The starting design is a 63-residue minibinder modelled against the biliverdin-producing heme oxygenase of Aeromonas. It sits on a largely helical surface of the enzyme, making contact mainly through its first two helices and the loop between them. Both the structures and the effects of mutations are computed, the latter from interface scores, and neither is measured experimentally.

Target sequence: MSNNLEQFRQGLKKAHADLEMEPPFRAVSGHTVTMADVKNFLSILHRFYQAADNHIIHSPFAIDGLYQRRADLLAEDIKNIGGEPVFTGACDVAMPAIDSEAQWLGVVYTIEGSAAGGRYLLRHLRHQLQENLGACTSFFTTISASYETHWPKVIAAFNEKVNTDSDVEHAISAGVSVFDDLVLISKRLPV

Starting binder sequence: MSRTAKTVEDAAFDYMFEHPLGAVDLWDLSDILAEAGERVTDDMSDEEIDRRVREFLDEYLAR

Predicted starting complex, target first:
């Protein structure tokens, strides 16, 4: 791992830990996870990615092939679980600022870096929920399907483009904003 | 996915399942798998890859 990438990851640790402490994120990793917990988790992600997918893909700083759309996969899985919508109305959470390649890569690294973790979480959910998990796994399976070839490309782009202390600081700020947005959405979840 | 990459992932996931939840940070997992993959070669048996991945993860948890 390059020194810049290590500094970037270190700069994200607190924001990431704050997200992991949110009850919906703890619940899906737990031994007593329910389908309601899965629906809440997917719904938080969906609310973010409904706006974030286009924000990231249509950025003038976007690098082709490094980011995967998530919103439609999440919507499909939530629909297959069924029941009442968790959130209503439009998402009013501000998107991460992307005013440079460093910020774009900070966002994309933060999001795409979760792909292997998603594959492991799917294994955990299948173990805990068995048949009850059903057909609501297209998000987990699709995002992680090629992480072995995809993730090195993200790392290489980061190492090529994030070169100065200012680049690293900008990447950290953008990555922190991803976690902070998810925390904000999580706190709006009906209890 | 290559045979080597699959064996690395299987070893890491089995290791993680054997440990308390949260012992290995899931957000770090993509980078952990990449670093574990640097410790093995295609000419190693699956058993040898598994052993080296587990040794690496023992080191990771000790940090």
């Amino acid at each position: 791992m390059s020194n810049n990438l290590e500094q970037f990851r270190q700069g994200l640790k607190k924001a990431h830990a704050d997200l992991e402490m949110e009850p919906p994120f703890r619940a899906v990793s737990g031994h007593t996870v329910t389908m309601a917990d899965v629906k809440n988790f997917l719904s938080i992600l969906h609310r973010f990615y409904q706006a974030a997918d286009n924000h990231i893909i249509h950025s003038p700083f976007a690098i082709d092939g490094l980011y995967q759309r998530r919103a439609d996969l999440l919507a499909e899985d939530i629909k297959n679980i069924g029941g009442e919508p968790v959130f209503t109305g439009a998402c009013d959470v501000a998107m991460p600022a992307i005013d440079s390649e460093a910020q774009w890569l900070g966002v994309v690294y933060t999001i795409e870096g979760s792909a292997a973790g998603g594959r492991y979480l799917l294994r955990h959910l299948r173990h805990q929920l068995q048949e009850n998990l059903g057909a609501c796994t297209s998000f987990f399976t699709t995002i992680s399907a090629s992480y072995e070839t995809h993730w090195p490309k993200v790392i290489a782009a980061f190492n090529e483009k994030v070169n100065t202390d200012s680049d690293v600081e900008h990447a950290i700020s953008a990555g922190v904003s991803v976690f902070d947005d998810l925390v904000l959405i999580s706190k709006r979840l009906p209890v | 996915m290559s045979r080597t990459a699959k064996t690395v992932e299987d070893a890491a996931f089995d290791y993680m399942f054997e440990h308390p939840l949260g012992a290995v940070d899931l957000w770090d997992l993509s980078d952990i798998l990449a670093e574990a993959g640097e410790r093995v070669t295609d000419d190693m048996s699956d058993e040898e890859i598994d052993r080296r991945v587990r040794e690496f993860l023992d080191e990771y948890l000790a940090r």

The binder's first helix lies along target R119, Y120 and R123. Its second helix places W27 among target L12, H16, T110 and F179, and brings two aspartates up to target R9. Each mutant is made from the best design so far, called the baseline, and is compared with it.

The first mutant carries D31K in the second helix. Binder D31 forms a salt bridge with target R9, hydrogen bonds to Y109 and W151, and rests against the target's M1 and W151. The mutation is predicted to be deleterious and is dropped. The mutant cannot be placed reliably on the target, but a likely cause is that lysine replaces an attraction to R9 with repulsion between two positive charges.

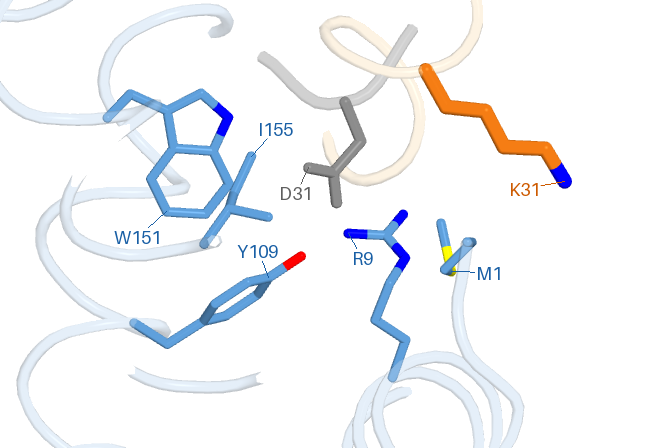
Binder mutation D31K, with the old side chain in gray, the new one in orange and target M1, R9, Y109, W151 and I155 in blue. Each close-up shows one of several predicted models, with close polar atoms joined by dashes; the text counts only contacts that most of the models share.

E9Y alters a glutamate in the first helix that pairs with target R119 and hydrogen bonds to target Y147, while lying close to the like charge of target E148. This mutant is inferior by the score, and its binding geometry is uncertain. Losing the salt bridge probably costs more than is gained by relieving the repulsion from E148.

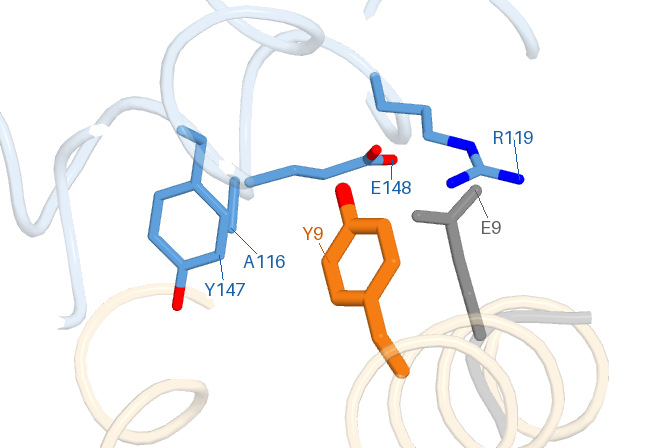
Binder mutation E9Y beside target A116, R119, Y147 and E148.

W27I and S30Y are introduced together. Binder W27 contacts target R9, L12, H16, T110, S114 and F179 and hydrogen bonds to the T110 backbone, while binder S30 bonds to the backbone of target G113 and A116 and touches W151. Predicted binding is reduced, and no dependable pose emerges. Isoleucine may fill the tryptophan site poorly, and tyrosine may be too large so near the target backbone, but the two effects cannot be separated.

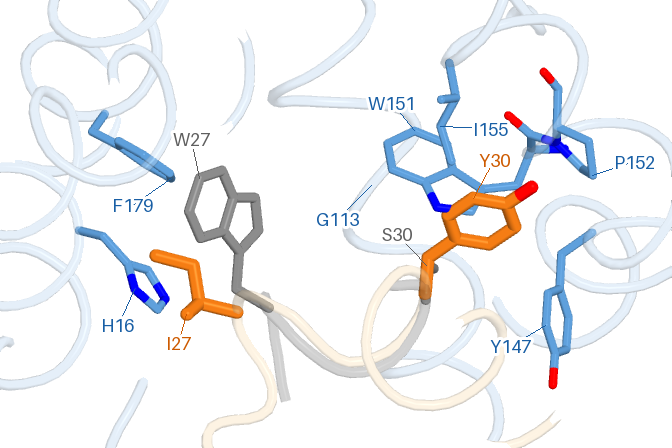
The W27I and S30Y mutant laid onto the baseline pose, with target H16, G113, Y147, W151 and F179 among the residues drawn.

Another mutant combines F13W with D25I. Binder F13 lies against target R119, Y120 and R123, and binder D25, in the loop, hydrogen bonds to target H16. The mutant is predicted to bind more weakly. Its contacts are unresolved, so crowding by the larger ring and a poor fit of the branched isoleucine in the loop both remain possible causes.

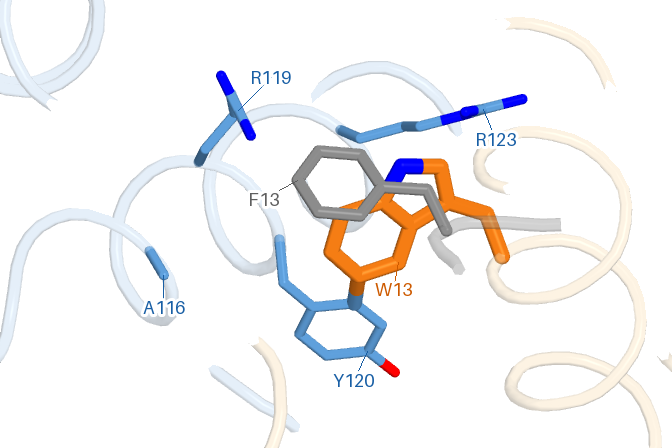
Binder mutation F13W beside target A116, R119, Y120 and R123.

F17Y and W27E change two aromatic residues of the binder, one touching target H127 and the other filling the site around target L12, H16 and F179. Predicted binding is essentially unchanged, and the starting design remains the baseline. Y17 only grazes target Y120 and H127, E27 keeps contact with H16 and F179, and binder L26 gains a contact with target G117. These contacts do not readily explain why the loss of tryptophan is tolerated, and one mutation may be offsetting the other.

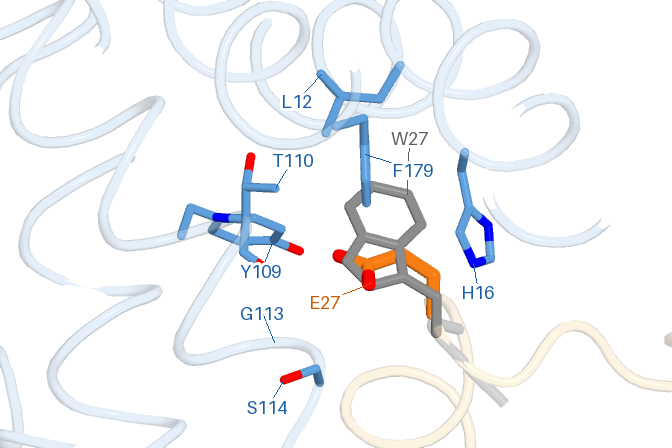
Binder mutation W27E among target L12, H16, Y109, T110, G113, S114 and F179.

D28P replaces an aspartate in the second helix that forms a salt bridge with target R9. The mutant is inferior by the score and has no well-defined position on the target. Proline removes both the charge and a backbone amide hydrogen, so the cause could be the lost ion pair, a distorted helix or both.

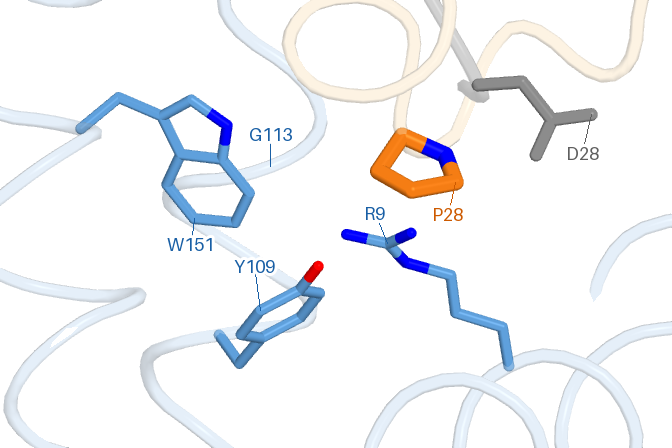
Binder mutation D28P near target R9, Y109, G113 and W151.

D25T is paired with W27L, altering the loop residue that bonds to target H16 and the large ring that lies between target L12, H16, T110 and F179. The combination is predicted to be deleterious. No trustworthy complex is obtained. Leucine plausibly fits the site less well than tryptophan, and the contribution of the threonine is unknown.

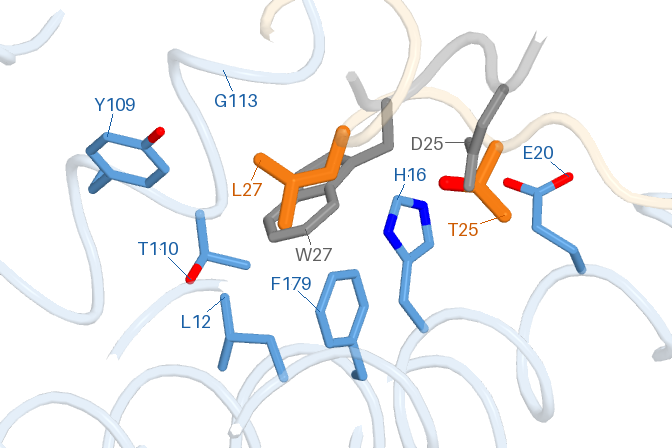
Binder mutations W27L and D25T with target L12, H16, E20, Y109, T110, G113 and F179.

L29F changes a leucine in the second helix that rests on target A116 and G117. Predicted binding is reduced, with no reliable pose to inspect. Because these small target residues let the binder approach the backbone closely, there may be too little room for a rigid phenyl ring.

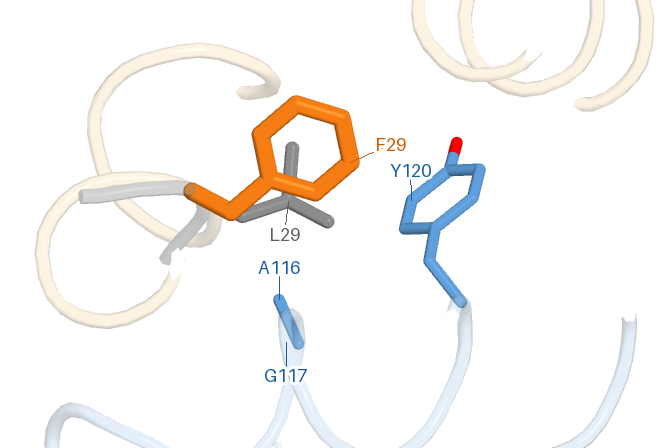
Binder mutation L29F facing target A116, G117 and Y120.

E9H returns to the binder glutamate that engages target R119 and Y147. The mutant is predicted to bind more weakly, and its placement is uncertain. Histidine, like tyrosine, offers R119 no negative charge, which suggests that the carboxylate is what matters at this position.

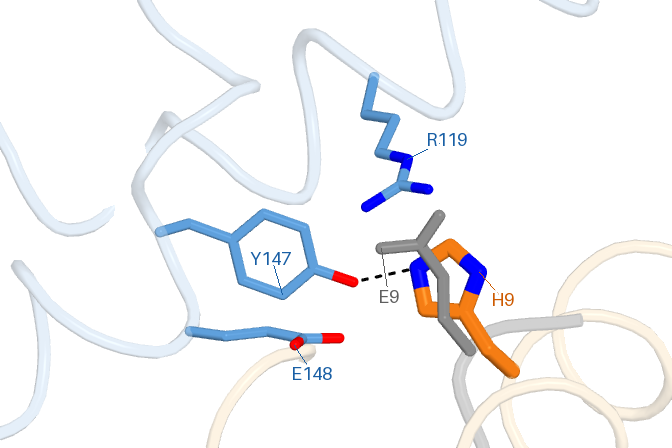
Binder mutation E9H beside target R119, Y147 and E148.

W27L is next made alone, replacing the ring that spans target R9, L12, H16 and F179 and bonds to the T110 backbone. It is inferior by the score, so leucine is unfavorable even without D25T. The new contacts cannot be assigned with confidence, but leucine has neither the broad surface of tryptophan nor a polar group, and either could matter in this partly polar site.

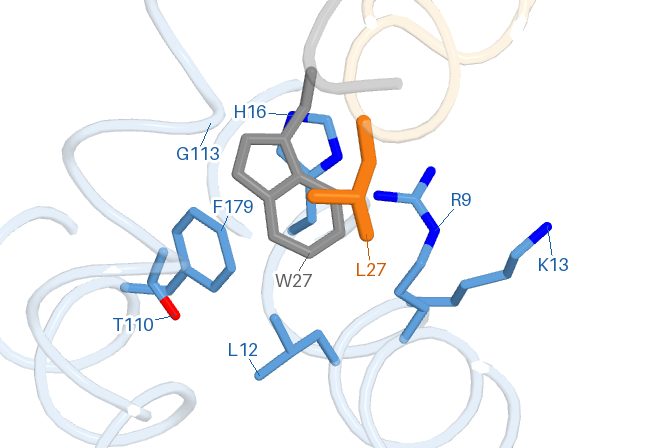
Binder mutation W27L among target R9, L12, K13, H16, T110, G113 and F179.

L21P and D31E are made together, still on the starting design. Binder L21 touches target S29 from the loop, and binder D31 interacts with target M1, R9, Y109 and W151. Predicted binding is improved, and this mutant becomes the baseline. P21 makes only slight contact with S29, while E31 lies against target M1 and R9 and keeps the hydrogen bond to Y109. Elsewhere, binder L26 gains target G117, binder W27 loses target S114, and binder E9 loses both its bond to target Y147 and its proximity to E148. Proline may stiffen the loop, or the longer acid may let the binder settle differently, but neither mutation can be credited alone.

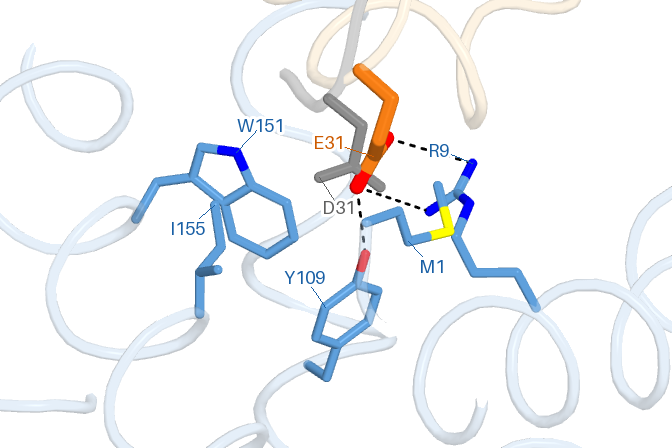
Binder mutation D31E with target M1, R9, Y109, W151 and I155.

F17E replaces the phenylalanine in the first helix that leans on target H127. The mutant is far superior by the score and is adopted as the baseline. E17 lies against target Y120 and H124 and hydrogen bonds to both, and binder P21 gains a contact with target G30, although binder W27 loses its bond to the target T110 backbone. The tyrosine hydroxyl and histidine ring appear to be better matched by a hydrogen bond acceptor than by a nonpolar ring.

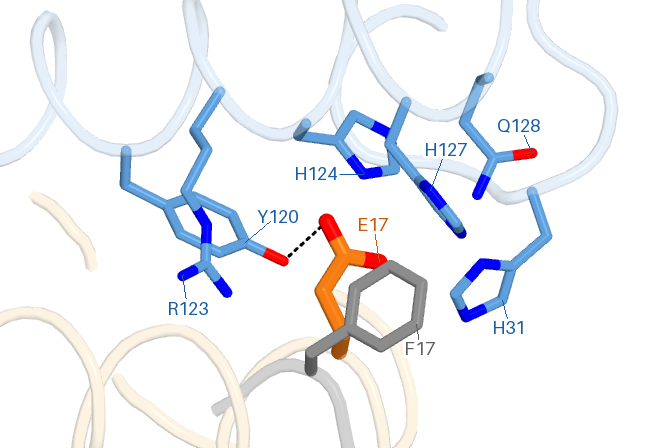
Binder mutation F17E among target H31, Y120, R123, H124, H127 and Q128.

E17N then exchanges that glutamate, with its bonds to target Y120 and H124, for a shorter, neutral amide. Predicted binding is greatly reduced, so E17 is kept. N17 merely brushes target H31, Y120 and H124, and binder P21 loses target G30, while the bond from binder W27 to target T110 returns. Polarity alone seems insufficient here, and the reach of glutamate, its charge or both are probably needed.

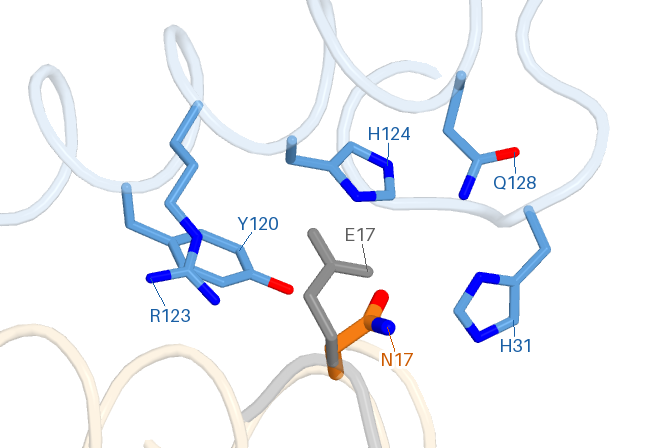
Binder mutation E17N among target H31, Y120, R123, H124 and Q128.

W27V alters the tryptophan that, in this baseline, contacts target R9, L12, H16, Y109, G113 and F179 and makes a backbone hydrogen bond with R9. The mutation is predicted to be deleterious and is not retained. V27 reaches only H16, and binder P21 again loses target G30. The small nonpolar side chain probably leaves much of the site unfilled.

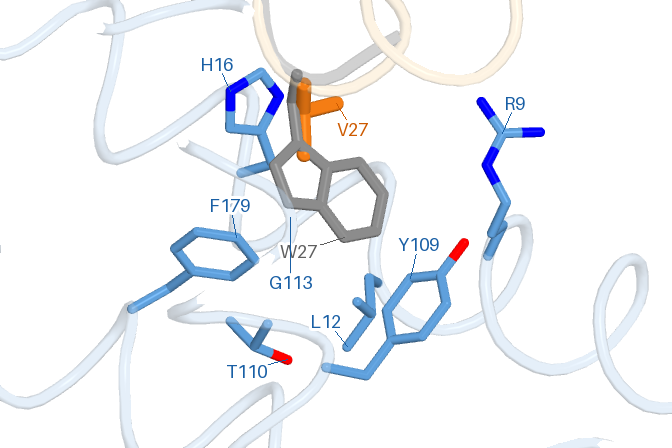
Binder mutation W27V among target R9, L12, H16, Y109, T110, G113 and F179.

D25G is combined with I32V. Binder D25 hydrogen bonds to target H16, whereas binder I32, in the second helix, has no persistent contact with the target. The mutant is predicted to bind more tightly and becomes the baseline. G25 only skims target H16 and E20, and V32 still makes no steady contact. Binder L26, however, now meets target E20 and forms a backbone hydrogen bond with it, and binder E17 gains a backbone hydrogen bond with target H31, while binder P21 loses target G30. Glycine may let the loop approach E20 by removing a like charge and freeing the backbone, though a contribution from I32V cannot be excluded.

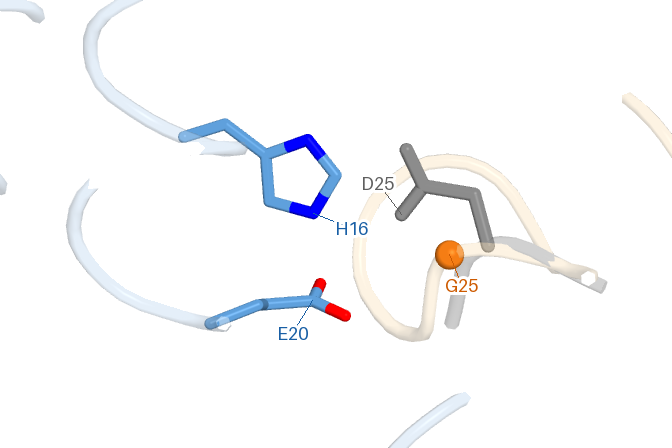
Binder mutation D25G beside target H16 and E20.

E31D restores the original aspartate in place of a glutamate that now rests against target M1 and R9 and forms a salt bridge with R9. The mutation is predicted to be neutral, and the baseline keeps E31. D31 makes the same contacts, suggesting that charge matters more than length here. This also hints that L21P contributes to the earlier joint gain, although the background has since changed.

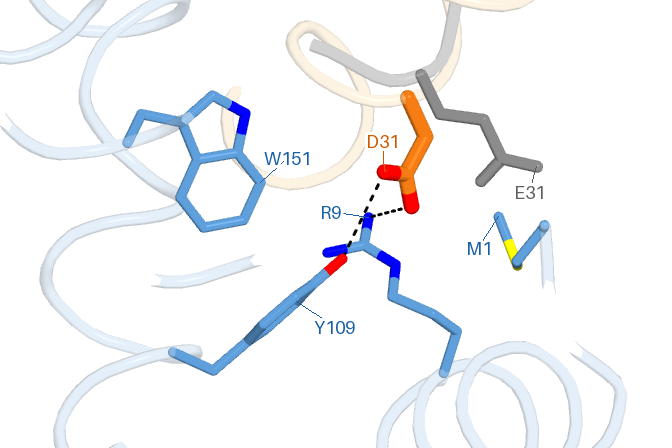
Binder mutation E31D with target M1, R9, Y109 and W151.

The best design carries F17E, L21P, D25G, D31E and I32V. It is far superior to the starting design by the score, and its interface is predicted with confidence.

Final binder sequence: MSRTAKTVEDAAFDYMEEHPPGAVGLWDLSEVLAEAGERVTDDMSDEEIDRRVREFLDEYLAR

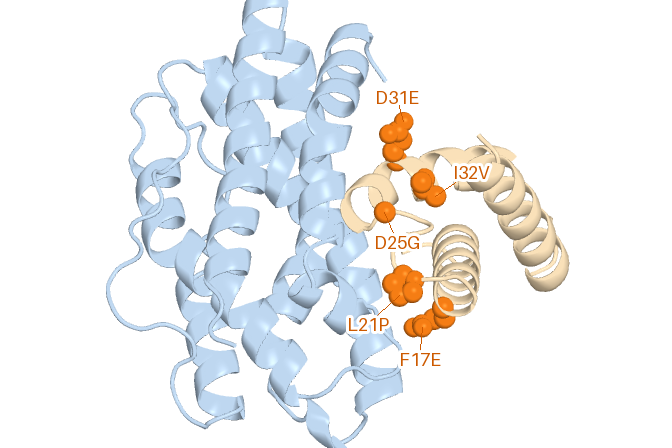
The whole final complex, with the target in pale blue, the binder in pale orange and the side chains that differ from the start as orange spheres.

Overall, the predictions favor a binder that surrounds a nonpolar contact surface with well-placed acidic side chains. The clearest preference is for glutamate at binder position 17, where it reaches target Y120 and H124 and is far superior by the score to phenylalanine or asparagine. The target's arginines are each met by acids: R119 by binder E9, R123 by binder D14 (never varied), and R9 by binder D28 together with either glutamate or aspartate at position 31.

Packing in the final model centers on binder W27 in the site formed by target L12, H16, T110 and F179. It is supported by binder F13, M16 and L26 around target Y120, and by binder L29, S30 and L33 against target A116, W151 and Y147, respectively. A loop with proline at 21 and glycine at 25 is also favored, although each is tested only alongside another mutation.

The predictions argue against a positive charge at binder position 31, uncharged rings at 9, proline at 28 and phenylalanine at 29. Smaller aliphatic residues at 27 are also disfavored, and the only tolerated replacement there is glutamate, in combination with F17Y. Larger side chains at 13 and 30 may be best avoided as well, but that evidence comes only from double mutants.